# Side-chain edits at the interface of a nanobody and a thioesterase family protein

The target was a thioesterase family protein from Nocardiaceae, represented by a sequence that may be a single domain. The site was largely nonpolar and built mostly from loops, with contributions from helices and strands.

Target sequence: MTVTTTTSHSATFEASWKSFDGIHGGLLVASMIRAAVDATGASPAAVSAHLDRPVPPGVAALTVDDVHGGRTVSCRVALADSATALVRLARDVGHTVRTTSSVEPASDDPSTLPRLEIPIDFVPFSQHLDIRPINAARPFAGGDSPEFDVWIRLLDNLDFTTTERSAVLLDALPPGLFATLTMPVAIPTVEFSAHFAPTTPSDSPWHRLRHRTVWATDTLCVDETELFTATGELAAQARQLRRILN

Starting nanobody (VHH): EVQLVESGGGLVQPGGSLRLSCAASGVTISNYLMGWFRQAPGKGREFVATHVVVDGDYRTNYADSVKGRFTISRDNAGNSVYLQMNSLRAEDTAVYYCLFADLDKAWFFFGGYYWGQGTQVTVSS

In silico complex, binder last:
């Protein structure tokens, strides 16, 4: 099967979704997933994205091309001249036969944990998140473990599908490496990939997010992320390549 | 507002000692990161030491260049942090800055960091 059409789409990115330089990477990926779903009518299963340039607030154009496949569909999404993704979608996700879920020790109800009060002047997008640490790791504390474990939710005034929400949440935390550093360092994401699992519908907005740096050099690092529903089902996984800037 | 006032800098001979103090106001330091950075002429700021609370325990971190010679400590009752500098060398010459940080606010870069005005340390014959 060959590509026969290119479809055009758009997204509007509010300034409240800025990260340090441009729009939050997870929101960019969510918008590319939305374009792929709009073009194919299928359910997203995987995304592989390269984030080449910051995207400013405002209206951005998306194109979807190279649509091909049968029961699983592949397409290419371009977001302006700033990001590209390959999206793999399923026409029939099926039913869960087996899954591995994290069986957490009884952790505190997220409603009993204090919310992080992150100043929005550096990273406005944090105002859309409610983040409540489970483990003791903190950025720049010089700790031993490059892993953050948190309860997290998007706040109520957002309109995302399940996979779009997962994409946003998967990119919500800073590099795991920050927990082991003693001072701030810029470590932007240049490549992001994710896989989405079917989950049981839930009324809870809460997810558990486990996020760690797997390896680092003095110039590069890789983070891995697991996203679980409030009941402990694996909802999504991600891996990111980041550059370490001096 | 958080204010940090350093003192104890001065001129000292190589091999000598100095003790820097940093008095904090506008915040109670007992559960936050306190630390010291320094800036030599023509260079960027360099990490020296931090004293931080992790899981109810204090952790200290030192730059390799000062490990074994410098000791960070704090006095929660006096709302102050100290840097004891022993066996001083010419390369320790710098302006030393006190640092306070609420690391719950620092998740996405420099949020929650506060710096003092600095105190000059000069190690010279």
């Amino acid at each position: 099967m060959t590509v026969t059409t290119t479809t055009s789409h758009s997204a509007t990115f509010e300034a409240s979704w800025k990260s340090f330089d441009g729009i939050h990477g997870g929101l960019l990926v969510a918008s590319m997933i939305r374009a792929a779903v709009d073009a194919t009518g299928a359910s997203p299963a995987a995304v592989s994205a390269h984030l080449d340039r910051p995207v400013p607030p405002g209206v951005a154009a998306l194109t979807v091309d190279d649509v091909h496949g049968g029961r699983t569909v592949s397409c290419r999404v371009a977001l302006a001249d700033s990001a590209t993704a390959l999206v793999r979608l399923a026409r029939d996700v099926g039913h869960t036969v087996r899954t591995t879920s994290s069986v957490e020790p009884a952790s505190d109800d997220p409603s009993t944990l204090p919310r992080l009060e992150i100043p929005i002047d550096f990273v406005p997008f944090s105002q859309h998140l409610d983040i409540r640490p489970i483990n003791a790791a903190r950025p720049f504390a010089g700790g031993d473990s490059p892993e953050f474990d948190v309860w997290i939710r998007l706040l109520d005034n957002l309109d995302f599908t399940t996979t779009e929400r997962s994409a946003v949440l998967l990119d919500a935390l800073p590099p795991g490496l920050f927990a082991t550093l003693t001072m701030p360092v810029a470590i932007p994401t240049v490549e992001f990939s994710a896989h989405f699992a079917p989950t049981t519908p839930s009324d809870s907005p809460w997810h558990r997010l486990r996020h760690r740096t797997v390896w680092a050099t003095d110039t590069l690092c890789v983070d891995e992320t697991e996203l679980f529903t409030a009941t402990g089902e694996l909802a999504a996984q991600a891996r990111q390549l980041r550059r370490i800037l001096n | 507002e958080v204010q940090l006032v350093e003192s104890g800098g001065g001129l000292v001979q190589p091999g000598g000692s100095l003790r820097l103090s940093c008095a904090a106001s506008g915040v109670t330091i007992s559960n936050y990161l306190m630390g010291w950075f320094r800036q030599a002429p023509g260079k960027g700021r360099e990490f020296v030491a931090t004293h931080v609370v992790v899981d109810g325990d204090y952790r200290t971190n030192y730059a390799d260049s000062v490990k074994g010679r410098f000791t960070i400590s704090r006095d929660n009752a006096g709302n102050s942090v100290y840097l004891q500098m022993n066996s001083l060398r010419a390369e320790d010459t710098a302006v030393y800055y006190c640092l306070f940080a609420d690391l719950d606010k620092a998740w996405f870069f420099f949020g929650g960091y506060y710096w003092g005005q600095g105190t000059q340390v000069t190690v010279s014959s």

Residues are numbered sequentially along each chain, without an antibody numbering scheme. All structures were predicted, and every binding outcome was computed from their interfaces rather than measured.

The starting binder met the target chiefly through CDR3, supported by CDR2 and framework residues F37, F47 and N61. Each round edited the baseline, the best design to that point, which was replaced only when predicted binding improved.

## 1. D55I/Y113D

With D55I/Y113D, predicted binding was reduced, and the complex could not be placed reliably. Binder D55 in CDR2 had only grazed target A136, while Y113 in CDR3 had rested on target P184. Aspartate is a poor substitute for an aromatic ring against proline, although neither edit was tested alone.

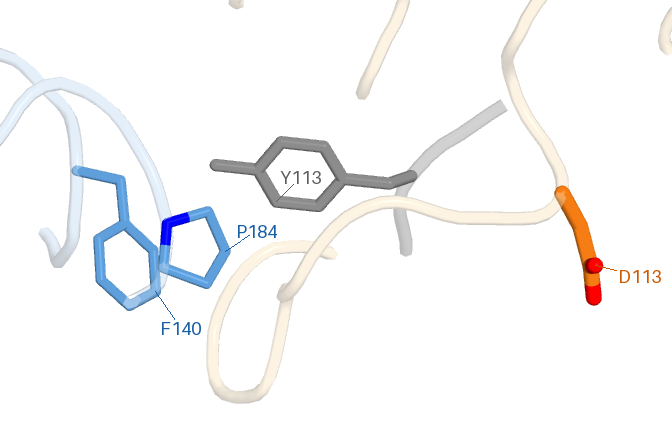
Y113D is laid onto the earlier pose near target F140 and P184, with the old side chain gray, the new one orange and target residues blue. Dashes in these pictures mark polar contacts in a single prediction; a bond that most other predictions lack is treated as absent in the text.

## 2. A106K/W107R

The CDR3 pair A106K/W107R was predicted to be severely damaging, leaving no dependable model of the complex. Binder A106 had touched target F140, and W107 had occupied a pocket formed by target L116, P133, R138, P139, F148, V150, L173 and P174. Both edits brought positive charge to mostly nonpolar surroundings, which probably could not repay the cost of shedding water.

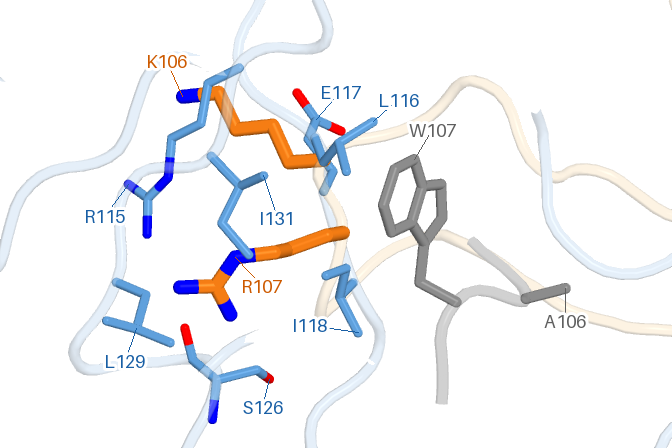
A106K/W107R is overlaid on the earlier pose, with target L116, I118, L129 and I131 among the residues drawn.

## 3. R59S/L103K

Predicted binding fell sharply with R59S/L103K, and the binder's position became uncertain. In CDR2, R59 had hydrogen-bonded to the backbone of target G142 and contacted G143, while L103 in CDR3 had lain against target R138, F140 and A141. Serine may have been too short to reach, and lysine may have been repelled by R138.

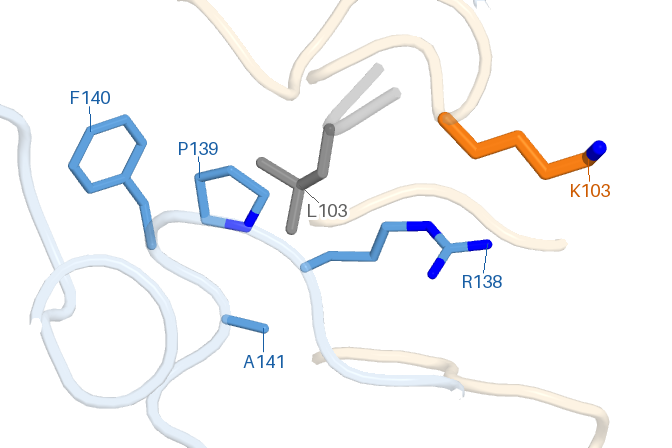
L103K is superimposed on the earlier pose beside target R138, P139, F140 and A141.

## 4. L103I/K105Q

L103I/K105Q greatly reduced predicted binding and gave no trustworthy pose. Isoleucine kept binder position 103 nonpolar but branches closer to the backbone, possibly spoiling the fit against target R138, F140 and A141. Glutamine removed the charge of binder K105, which had lain along target P119 in the model. Either edit could have been responsible.

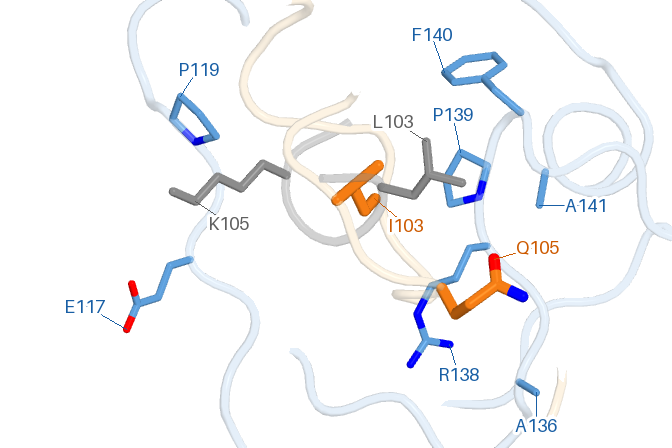
L103I/K105Q is set on the earlier pose, with target E117, P119, R138 and F140 nearby.

## 5. F109S

The single CDR3 edit F109S was predicted to be advantageous and entered the baseline. The binder's phenylalanine had contacted target F20, P184, V185 and A186, whereas serine only brushed target F122 and F140. Lost contacts do not explain a gain, but the bulky ring may have hindered the seating of the surrounding loop.

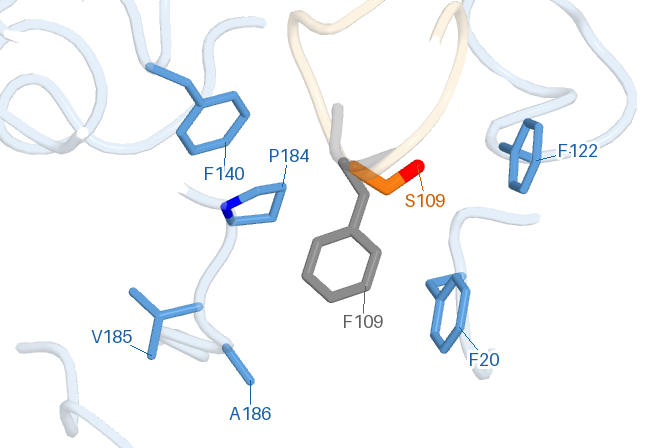
F109S is shown with target F20, F122, F140, P184, V185 and A186.

## 6. S109G/Y113F

Predicted binding improved with S109G/Y113F, and both edits were carried forward. Binder G109 lay at the margins of target F140, F178 and P184. F113 kept the tyrosine's contact with P184 and added F140, while binder V54 lost touch with target A136. Removing the hydroxyls may have suited this nonpolar patch, and glycine may have eased the loop's turn, but the contributions were not separated.

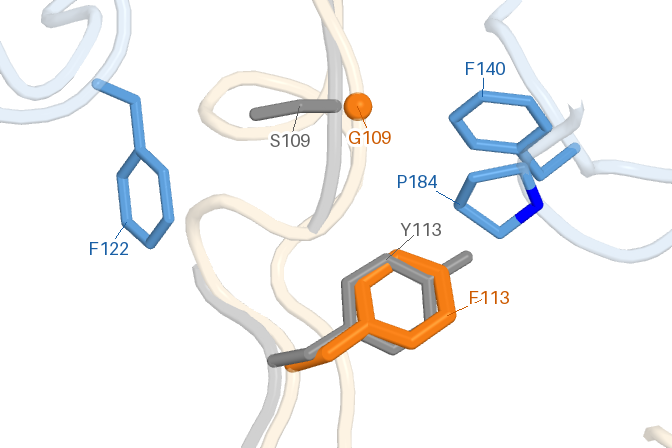
S109G/Y113F appears beside target F122, F140 and P184.

## 7. D55E/F113L

D55E/F113L was predicted to be damaging. Binder E55 turned a marginal contact with target R138 into a salt bridge, and binder K105 gained another with target E117. However, L113 lost target F140 and scarcely reached P184, and binder L103 and A106 also parted from F140. The new charge pairs apparently did not compensate for looser packing around that ring.

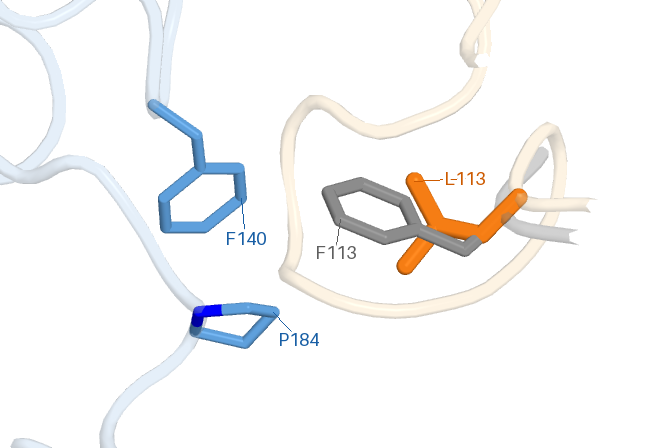
F113L is shown against target F140 and P184.

## 8. F108M/G109P

A large reduction in predicted binding followed F108M/G109P, with no reliable placement of the binder. Its F108 had sat among target I118, V123, F125, A172, L173 and P174. Flexible methionine may have filled that hollow less well than a flat ring, while proline would have restricted the backbone where glycine allowed freedom.

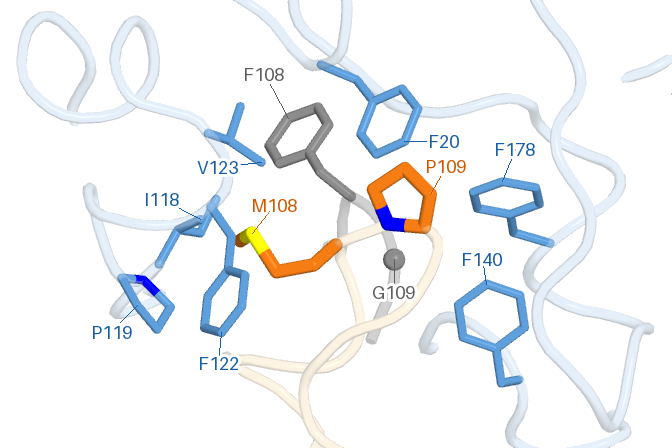
F108M/G109P is drawn with target residues including I118, F122, V123 and F178.

## 9. L103I/G109A

For L103I/G109A, predicted binding was strongly reduced and the pose was uncertain. Alanine added just a methyl group to the binder near target F140, F178 and P184. L103I had now accompanied two large losses, suggesting sensitivity to side-chain shape beside target R138 and F140, although it was never tested alone.

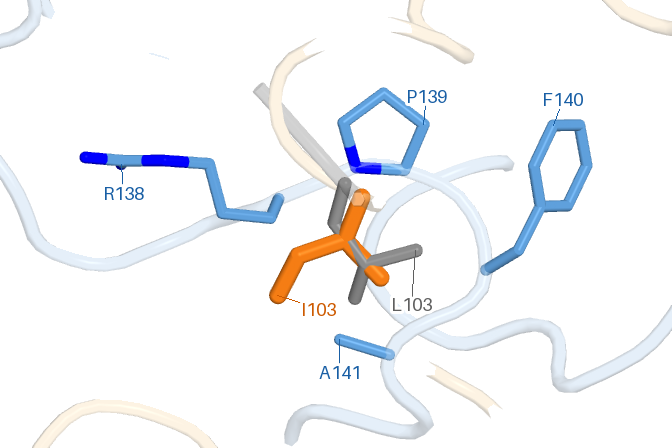
L103I is shown next to target R138, P139, F140 and A141.

## 10. A106E/F110Y

A106E/F110Y was predicted to be highly damaging, and no convincing complex emerged. In the baseline, the binder's CDR3 residues A106 and F110 touched target F140 and P184, respectively. A carboxylate and a hydroxyl may both have lacked polar partners there, with the larger glutamate also risking crowding.

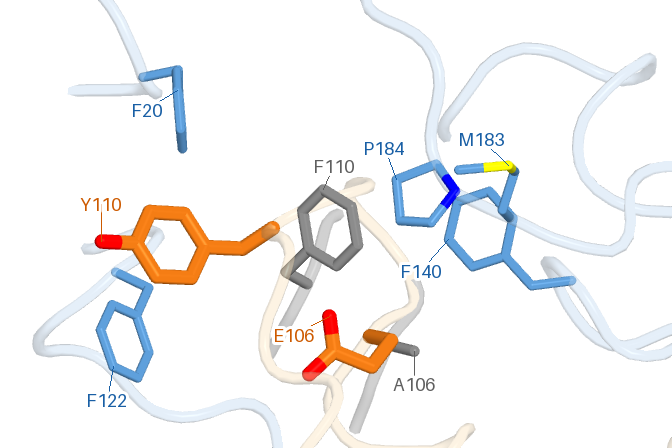
A106E/F110Y appears with target F20, F122, F140, M183 and P184.

## 11. W107Q

On its own, W107Q reduced predicted binding drastically and left the pose unresolved. Glutamine is smaller and more polar than tryptophan, and probably could not fill the pocket lined by target L116, P133, F148 and their neighbors. Together with round 2, this pointed to the binder's tryptophan as an anchor.

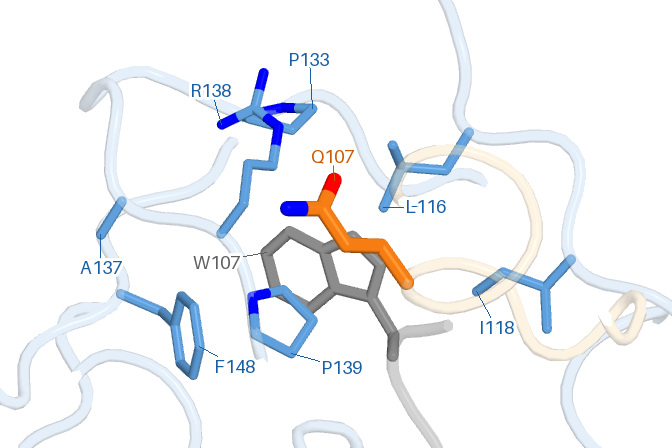
W107Q is laid onto the earlier pose among target residues including L116, P133, P139 and F148.

## 12. L103W/F110L

Predicted binding was much reduced by L103W/F110L, which yielded no credible pose. Tryptophan may have been too bulky for the leucine's place against target R138, F140 and A141, while L110 removed the binder ring that had met target P184. Both edits were hydrophobic, suggesting that nonpolar character alone was insufficient.

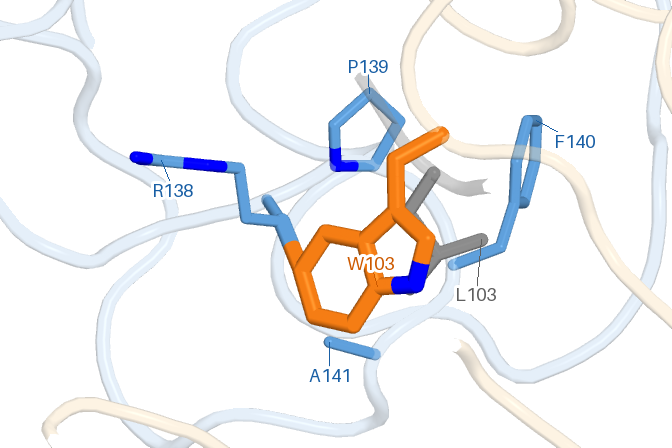
L103W is shown alongside target R138, P139, F140 and A141.

## 13. K105L/F108Y

K105L/F108Y was predicted to be very damaging. Binder Y108 kept the phenylalanine's contacts and added a hydrogen bond to the backbone of target A172. L105 retained target P119 and reached F122, but lost the lysine's hydrogen bond to the backbone of target E117, which binder D104 now engaged. Binder V54 and N61 gained contacts with target A136 and G142, respectively. Meanwhile, binder L103 separated from target R138, F140 and A141, a shift that may have outweighed the gains.

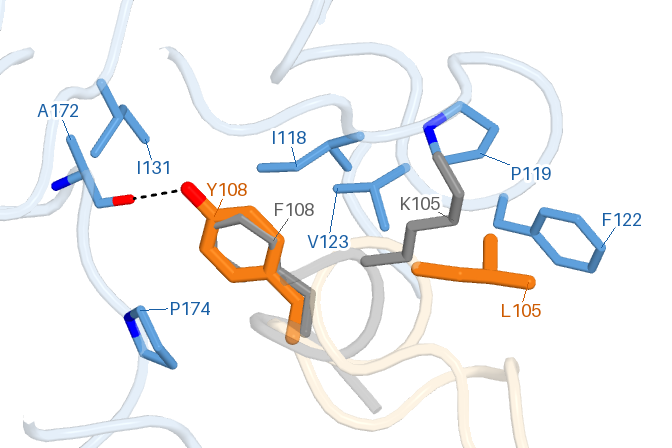
K105L/F108Y is drawn with target residues including P119, F122, A172 and P174.

## 14. R59F

R59F alone caused a steep fall in predicted binding, and the complex could not be modelled with confidence. Binder R59 had lain along target G142 and G143. This glycine-rich loop offers backbone polar groups and the adjacent D144, which probably suit a long, positive side chain better than a phenyl ring.

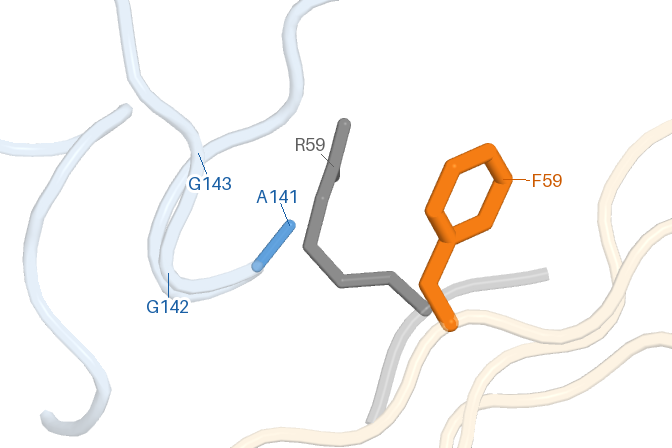
R59F is overlaid on the earlier pose beside target A141, G142 and G143.

## 15. V54I/F108Y

With V54I/F108Y, predicted binding was improved, and both edits joined the baseline. In CDR2, I54 contacted target R138 as valine had. Binder Y108 stayed among target I118, V123, F125, L173 and P174, and again hydrogen-bonded to the backbone of A172, giving its hydroxyl a partner. The contrast with round 13 suggested that K105L, or its combination with tyrosine, caused that loss. Neither edit here could be credited alone.

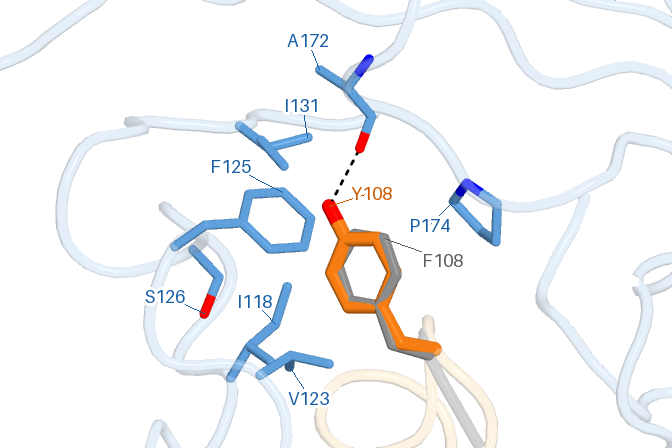
F108Y is shown with target residues including I118, V123, F125, A172 and P174.

## The resulting design and the target's preferences

The best design carried V54I/F108Y/F109G/Y113F relative to the start. Its predicted binding was greatly improved, and its interface was modelled with confidence.

Final sequence: EVQLVESGGGLVQPGGSLRLSCAASGVTISNYLMGWFRQAPGKGREFVATHVVIDGDYRTNYADSVKGRFTISRDNAGNSVYLQMNSLRAEDTAVYYCLFADLDKAWYGFGGFYWGQGTQVTVSS

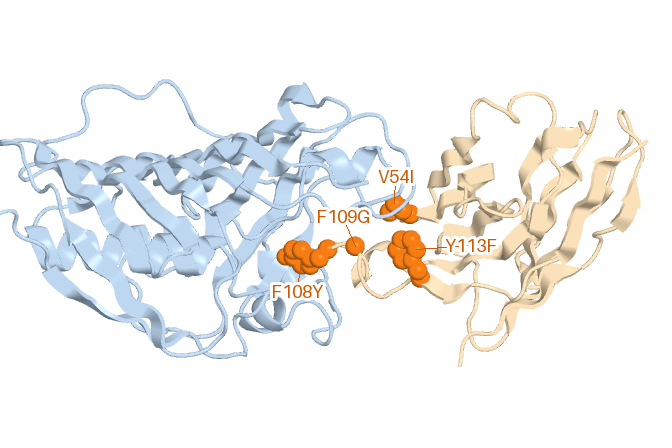
The whole final complex is shown with the target pale blue, the binder pale orange and the side chains that differ from the start as orange spheres.

The predictions favored a binder anchored by CDR3 aromatics: W107 in the pocket around target P133 and F148, and a ring at 108 beside target I118 and F125, with tyrosine also reaching the A172 backbone. Binder L103, A106 and F113 gathered around target F140, while F110 finally lay against target F20 and F122. Position 109 fared best when small, as serine or glycine.

Charge was favored where it had partners. In the final model, binder R59 formed a salt bridge with target D144, as did binder D104 with target R138, and every variant replacing K105 had reduced predicted binding. The predictions argued against replacing W107 or R59 and against restoring bulk at 109. Less certainly, because the edits came in pairs, they disfavored reshaping L103, adding charge to the nonpolar patches, and trading packing around target F140 for extra salt bridges.